The surface covered by this antibody Fv lay mainly near the C-terminus of a redoxin domain-containing protein from an unclassified Alteromonas. It comprised a strand, a loop and a helix that mixed hydrophobic and charged side chains, together with a short N-terminal segment.

Target sequence: MFKKLTPLYFALSLILVSSPSWGASLYSIKLDSLTQLDTIALEDYQNKILVLTIFEPECPWCMKQFKALEALYTNCDSKLQPIGIGLGSIKGLKAIVYRTKITFPAGQASTEFIALVGQPQATPFSIIVDESGQLITSFQGYIPLEKLEYAFQDICA

Starting design: VH: EVKLEESGGGLVQPGGSMKLSCVASGFTFGEFPMNWVRQSPEKGLEWVAEIRTKSKGYGTHYAESVKGRFTISRDDSKSSVYLQMNNLRPEDTGIYYCTRTDVIGMAYWGQGTLVTVSA VL: DIVLTQSPASLAVSLGQRATISCRASESLLKDGNQYLNWFQQKPGQPPKLLIYSAKFLNSGVPARFSGSGSGTDFSLNIHPMEEDDIAMYFCQQDKSKPFTFGGGTKLEIK

Folding the sequences together gives this model.
Amino acid sequence: MFKKLTPLYFALSLILVSSPSWGASLYSIKLDSLTQLDTIALEDYQNKILVLTIFEPECPWCMKQFKALEALYTNCDSKLQPIGIGLGSIKGLKAIVYRTKITFPAGQASTEFIALVGQPQATPFSIIVDESGQLITSFQGYIPLEKLEYAFQDICA
Amino acid sequence: EVKLEESGGGLVQPGGSMKLSCVASGFTFGEFPMNWVRQSPEKGLEWVAEIRTKSKGYGTHYAESVKGRFTISRDDSKSSVYLQMNNLRPEDTGIYYCTRTDVIGMAYWGQGTLVTVSA
Amino acid sequence: DIVLTQSPASLAVSLGQRATISCRASESLLKDGNQYLNWFQQKPGQPPKLLIYSAKFLNSGVPARFSGSGSGTDFSLNIHPMEEDDIAMYFCQQDKSKPFTFGGGTKLEIK
Repeated sequence: MFKKLTPLYFALSLILVSSPSWGASLYSIKLDSLTQLDTIALEDYQNKILVLTIFEPECPWCMKQFKALEALYTNCDSKLQPIGIGLGSIKGLKAIVYRTKITFPAGQASTEFIALVGQPQATPFSIIVDESGQLITSFQGYIPLEKLEYAFQDICA
Repeated sequence: EVKLEESGGGLVQPGGSMKLSCVASGFTFGEFPMNWVRQSPEKGLEWVAEIRTKSKGYGTHYAESVKGRFTISRDDSKSSVYLQMNNLRPEDTGIYYCTRTDVIGMAYWGQGTLVTVSA
Repeated sequence: DIVLTQSPASLAVSLGQRATISCRASESLLKDGNQYLNWFQQKPGQPPKLLIYSAKFLNSGVPARFSGSGSGTDFSLNIHPMEEDDIAMYFCQQDKSKPFTFGGGTKLEIK
């Protein structure tokens, strides 16, 4: 009876660090839109704080996160820009967008985006970037509106 | 890289005063609430105070044990948060950390500064 | 104030085995679909390091051998496999309501 040996490996949470070149690479990214015929060019949003939320089809917590981000966006829209970044089937991604009634852009993850950011272990996963492309924070899972508003006090002034 | 560096700790007699400082770098300081958390062998980790951002009127919150004696303040132009401690008691002895509030909680901490309140 | 009670106060675990640390809250930490319970690691001479937020999500750079579970009032931190680098104090912390409060800590050692 042979024992299957699994190699010991160290698995880490997604680690994001930023630099001026990382920010420039982020802003060079264009995504196929889920809601329009054109592309979403991240460079168009470089004067706002970006909340890039990676989502998947059939993800109830992604839908809840989108509803919280929509409420935040409605109240603080001049300085903050949520953008949905979809992984998976176009049909499933569009269903999430339709059901949540978000007014912010949502597009399909590109190979360039995944190369820069990495594949998250679970969704929703959010990356928050300042107006100049510097990473503020990243997080996995659902964060409710109250906690988002607490963290982004300057936005709702 | 986010960095927080506390200073101003030392030895002080009961009833005395002391002001702690924390200098921040690697992020846009004015966009984040800041906290002080202290640690002692007897009481463990204790949240002490919070100061909100300019958009929230620099609102403050205090633990009951320090209310009326401690004042948290910030100077966004210097990327600094302060803790003015008055009428110090032996139970205020501990290591004082400044922390940055994030969407995931207190993810960034300084190295701490030791405050010893003893005759 | 929300009281967090950790158990055990001290735990010795053989290398490669599972360490389990419990935290009990005096009231539910569930609010709007979020569990307001975090876990911190602290090594001698260092500040606390955030390991787990919202009961189960790993902070950036935390090894996958750490995991969190639980809901409402009962929470656990698991470390498997136990490694020498995991010798530390561990604290649970709630951020549901002010004052934010911490558990009393659990000292984790190698058996």

All structures and outcomes below were predicted by a structural model and, although plausible, have not been verified experimentally. Residues are numbered sequentially along each chain, not by an antibody scheme. Binder residues carry the prefix VH or VL, and unprefixed residues belong to the target. Each round was built on and compared with the running best, initially the starting design.

## Round 1: VH T53F, VL F100L

VH T53 in CDR-H2 grazed D154, and VL F100 in CDR-L3 grazed Y150. The calculation was indifferent to the pair, which was not kept. VH F53 rested against D154, whereas VL L100 found no stable partner, so small gains and losses may have cancelled.

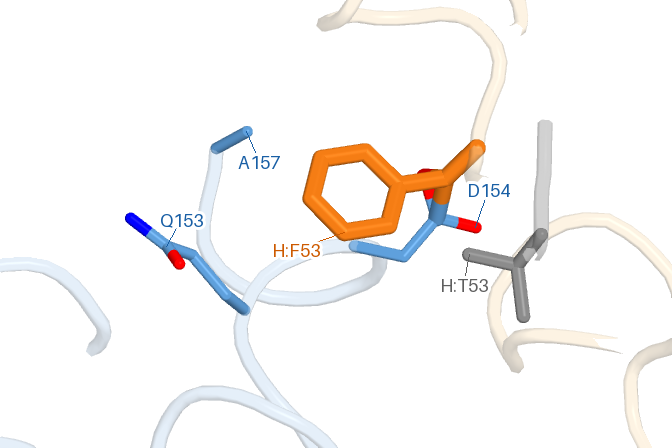
VH T53F near Q153, D154 and A157, with the old side chain gray, the new one orange and target residues blue. Throughout, dashed lines are the polar contacts of just the one model drawn; the discussion ignores those that don't recur across predictions.

## Round 2: VH P33S, VH V103D

VH P33 in CDR-H1 lightly touched Y150, while VH V103 in CDR-H3 nestled among F139, I143, A151 and F152. The mutations were strongly disfavored by the calculation and discarded. No reliable binding arrangement emerged. Burying a carboxylate in a hydrophobic pocket was the likeliest cause, although neither mutation was tested alone.

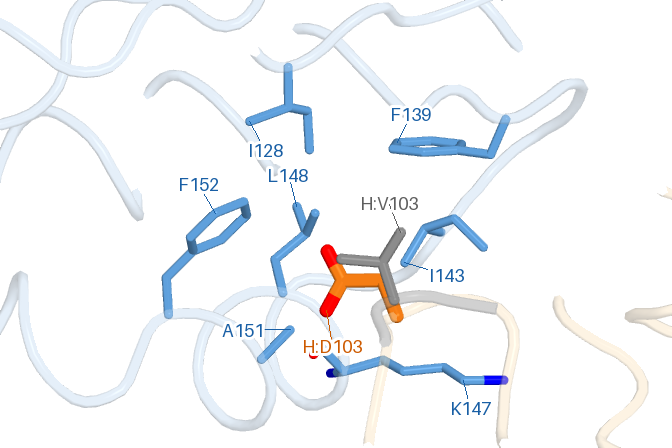
VH V103D superimposed on the earlier design's pose, among F139, I143, A151 and F152.

## Round 3: VH I104E

VH I104 in CDR-H3 lay against F139. The calculation strongly disfavored glutamate, and isoleucine stayed. The variant could not be placed with confidence, probably because a charged group that needs hydration is a poor partner for a phenyl ring.

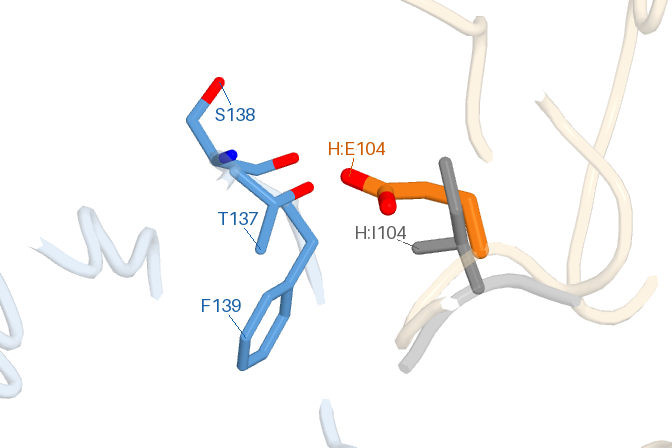
VH I104E superimposed on the earlier design's pose, beside T137, S138 and F139.

## Round 4: VL Y53N

The framework residue VL Y53 contacted F139 and I143 and hydrogen-bonded to the Q140 backbone. Asparagine was disfavored by a wide margin and rejected. It only brushed Q140, Y142 and I143, and was presumably too short to cover the hydrophobic surface or reach the backbone.

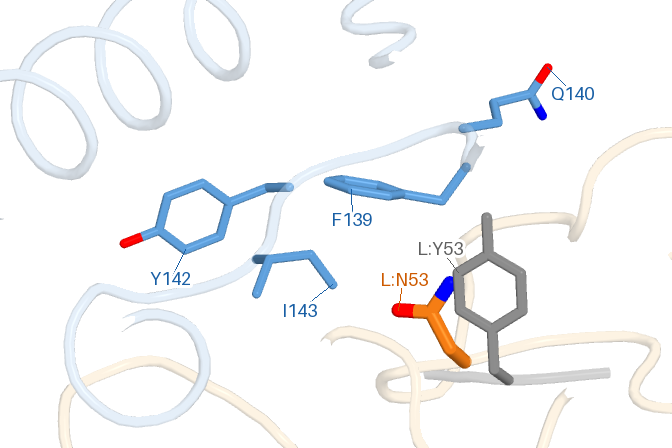
VL Y53N with F139, Q140, Y142 and I143.

## Round 5: VH R100D, VH I104V

In CDR-H3, VH R100 hydrogen-bonded to the I136 backbone and VH I104 contacted F139. The pair was heavily disfavored, leaving the starting design in place. No dependable complex was predicted. Aspartate cannot donate arginine's hydrogen bond, and valine offers less nonpolar surface, so either change could have contributed.

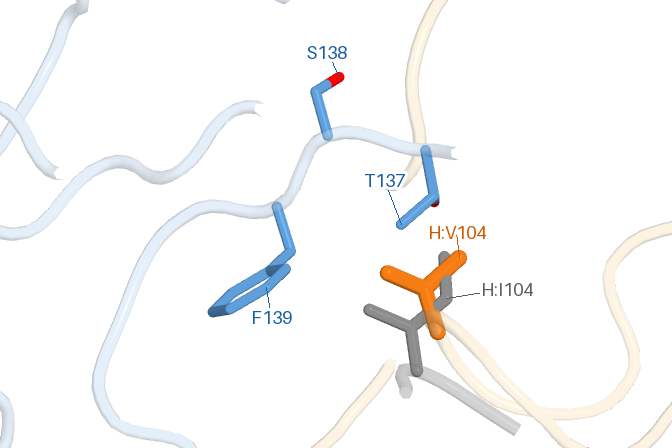
VH I104V overlaid on the earlier design's pose, near T137, S138 and F139.

## Round 6: VL G33D

VL G33 in CDR-L1 made only glancing contact with W61, K64 and Y142. Aspartate was favored by the calculation, and this variant became the running best. The new side chain lay against W61 and formed a salt bridge with K64, while VH T53 gained hydrogen bonds to D154. Supplying a partner for the lysine probably explained the benefit.

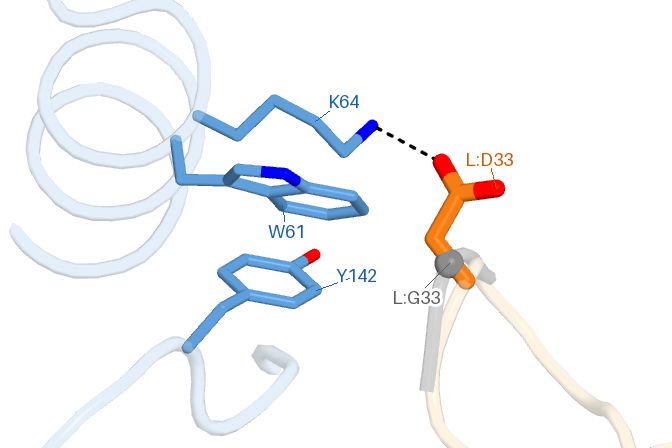
VL G33D with W61, K64 and Y142.

## Round 7: VH R100T

VH R100, hydrogen-bonded to the I136 backbone, was now mutated alone. The calculation disfavored threonine, so arginine was retained. Threonine made no persistent target contact, and VH R52 lost a salt bridge with D154. Arginine's reach may have helped to position VH on the target.

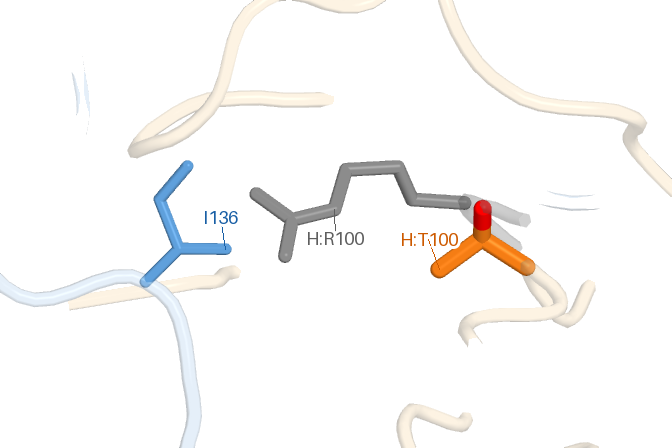
VH R100T near I136.

## Round 8: VL N34Y

VL N34 in CDR-L1 rested on P144. Tyrosine was neither favored nor disfavored, and the running best stood. The ring extended across I143, P144 and K147, but VH V103 lost contact with I128 and F152, which may have offset the added packing.

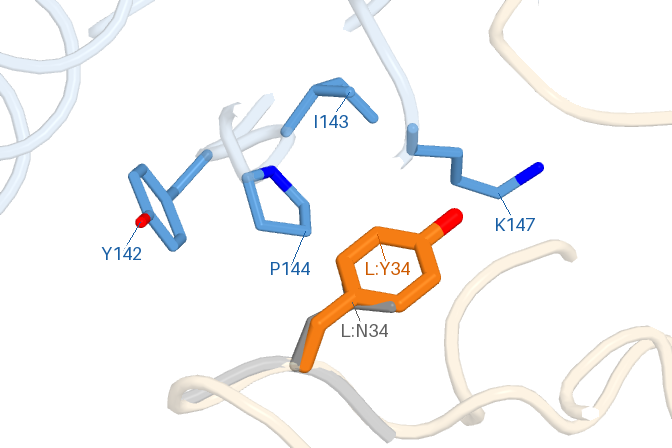
VL N34Y with Y142, I143, P144 and K147.

## Round 9: VH R52L, VL N34Y

VH R52 in CDR-H2 contacted Y150, hydrogen-bonded to its backbone and formed a salt bridge with D154; VL N34 rested on P144. The calculation favored the combination, and both mutations were carried forward. VH L52 lay against Q153, VL Y34 again spanned I143, P144 and K147, and VH T53 moved its hydrogen bonds from D154 to Q153. Comparison with round 8 pointed to the leucine, at least alongside this tyrosine. Its smaller side chain perhaps let CDR-H2 settle against the helix.

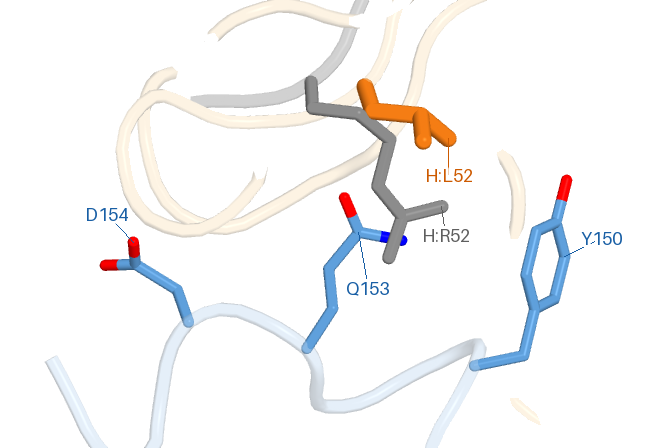
VH R52L with Y150, Q153 and D154.

## Round 10: VL Y53K, VL F57I

VL Y53 engaged F139 and the Q140 backbone, and VL F57 in CDR-L2 covered Q140 and G141. Replacing both rings was disfavored, and neither mutation was kept. Lysine scarcely reached F139 and Q140, while isoleucine held only Q140. Flat aromatic side chains seemed to fit this stretch better, though the two effects were not separated.

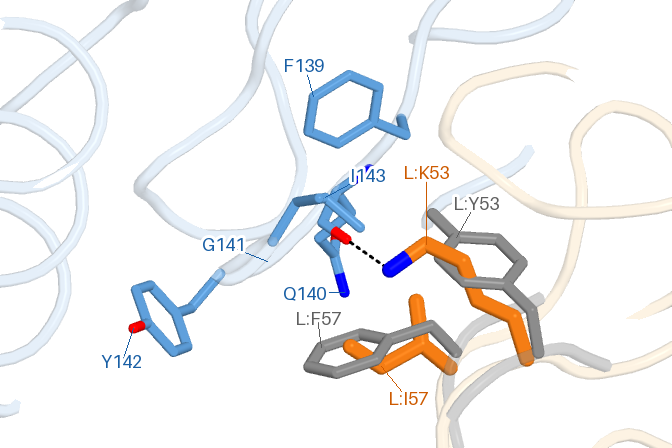
VL Y53K and VL F57I along the target segment from F139 to I143.

## Round 11: VH R100V, VL F57Q

By this stage VH R100 only skimmed I136, whereas VL F57 still covered Q140 and G141. The calculation disfavored the variant, and it was dropped. Valine had no lasting target contact, glutamine hydrogen-bonded to Q140, and VL Y53 lost its packing against F139. The new polar bond apparently did not compensate for losing the ring, the arginine or both.

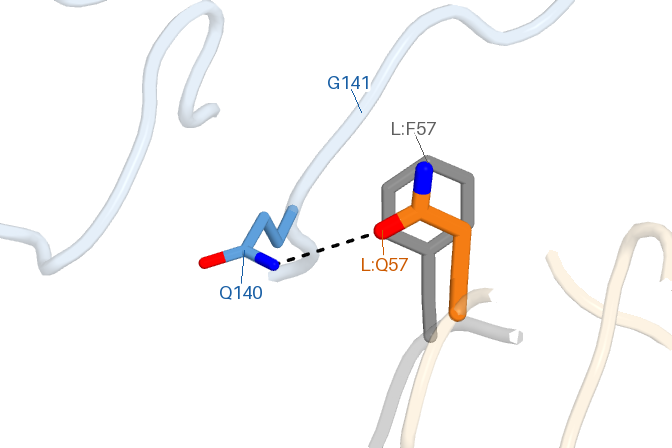
VL F57Q with Q140 and G141.

## Round 12: VH T101I, VL N59D

VH T101 in CDR-H3 lay against Y150, and VL N59 in CDR-L2 grazed S13. The result was about level with the running best, which was retained. Isoleucine preserved the Y150 contact. VL D59 hydrogen-bonded to S13 through its own backbone, an interaction that probably did not require aspartate.

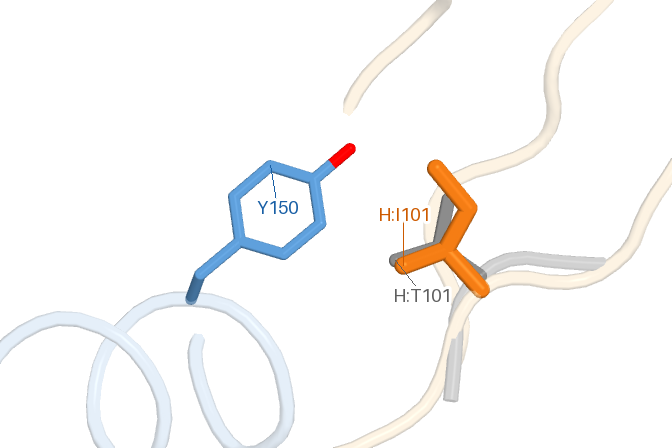
VH T101I beside Y150.

## Round 13: VH L52R, VL Y34L

VH L52 contacted Q153, and VL Y34 spanned I143, P144 and K147. These mutations were strongly disfavored by the calculation and set aside. Arginine hydrogen-bonded to Q153, but VH T53 lost its bonds to that residue, and VL L34 reached only P144. Because arginine with VL Y34 had been tolerated in round 8, removing the ring likely added to the cost of the reversion.

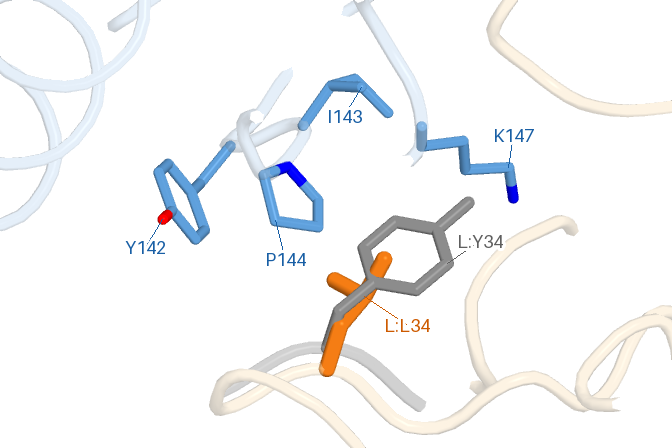
VL Y34L with Y142, I143, P144 and K147.

## Round 14: VH E31I, VH Y108F

VH E31 in CDR-H1 sat near the similarly charged E131, and VH Y108 in CDR-H3 brushed I136. The calculation showed no clear preference, and the pair was not adopted. Isoleucine contacted D154 and I155, while phenylalanine had no consistent partner. Relieving the charge repulsion appeared insufficient, unless the second mutation masked a gain.

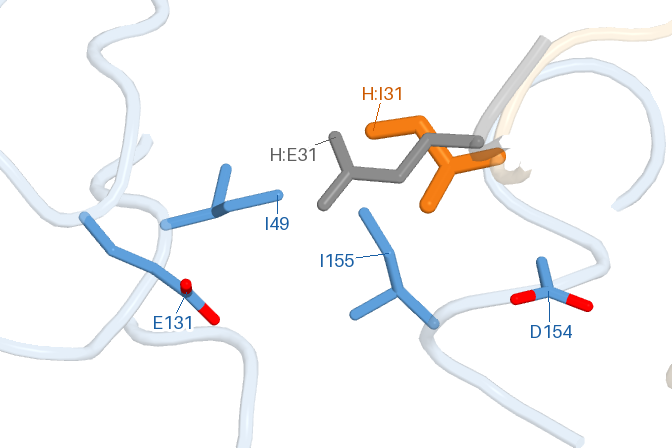
VH E31I with I49, E131, D154 and I155.

## Round 15: VH E31R, VL D95E

VH E31 still faced E131, and VL D95 in CDR-L3 formed a salt bridge with K147. This variant was favored and became the running best. Arginine formed a salt bridge with E131 and lay against D154, while VL E95 preserved the bridge to K147. Turning repulsion into attraction was a plausible explanation, but the longer acid in VL may also have helped.

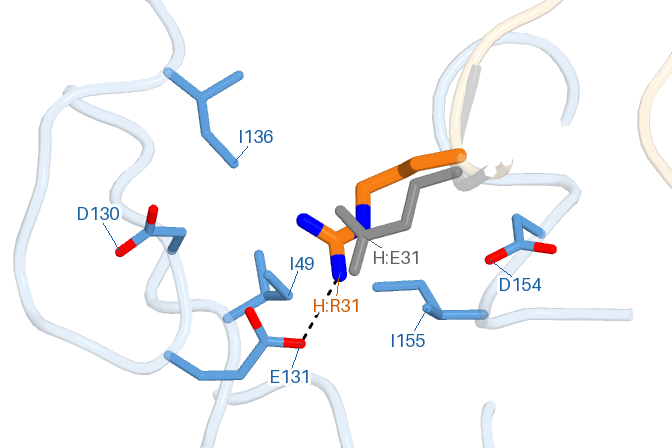
VH E31R with D130, E131, I136 and D154.

## The resulting design and the target's preferences

The best design overall came from round 15 and was strongly favored over the start, with a confidently predicted interface. It carried VH E31R, VH R52L, VL G33D, VL N34Y and VL D95E.

Final design: VH: EVKLEESGGGLVQPGGSMKLSCVASGFTFGRFPMNWVRQSPEKGLEWVAEILTKSKGYGTHYAESVKGRFTISRDDSKSSVYLQMNNLRPEDTGIYYCTRTDVIGMAYWGQGTLVTVSA VL: DIVLTQSPASLAVSLGQRATISCRASESLLKDDYQYLNWFQQKPGQPPKLLIYSAKFLNSGVPARFSGSGSGTDFSLNIHPMEEDDIAMYFCQQEKSKPFTFGGGTKLEIK

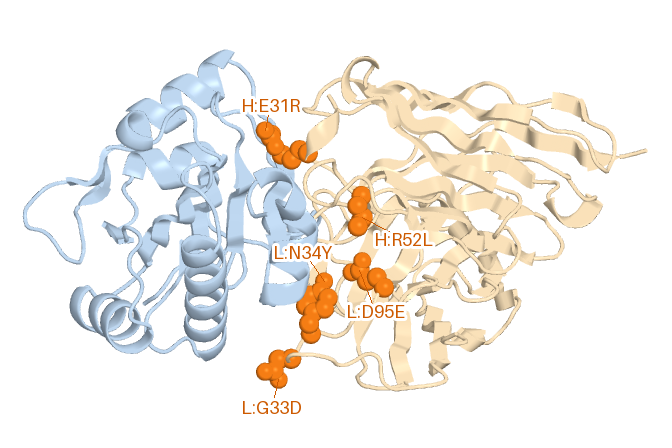
The final complex, with the target pale blue, the binder pale orange and side chains differing from the start as orange spheres.

The predictions favored a hydrophobic center, with VH V103 against F139, I143 and A151, and VH I104 against F139. Beside it they favored aromatic side chains: VL Y53 at F139 and the Q140 backbone and, on evidence from paired mutations, VL F57 over Q140 and G141 and VL Y34 across I143, P144 and K147. With VL Y34 present, leucine was preferred to arginine at VH 52, next to Q153.

Around this center, the predictions favored complementary charges: an acid at VL 33 for K64, and a base at VH 31 for E131 together with an acid at VL 95 for K147. They argued against placing acids at the hydrophobic tip of CDR-H3, shortening VH R100, or exchanging the VL aromatics at positions 34, 53 and 57 for the nonaromatic side chains tried.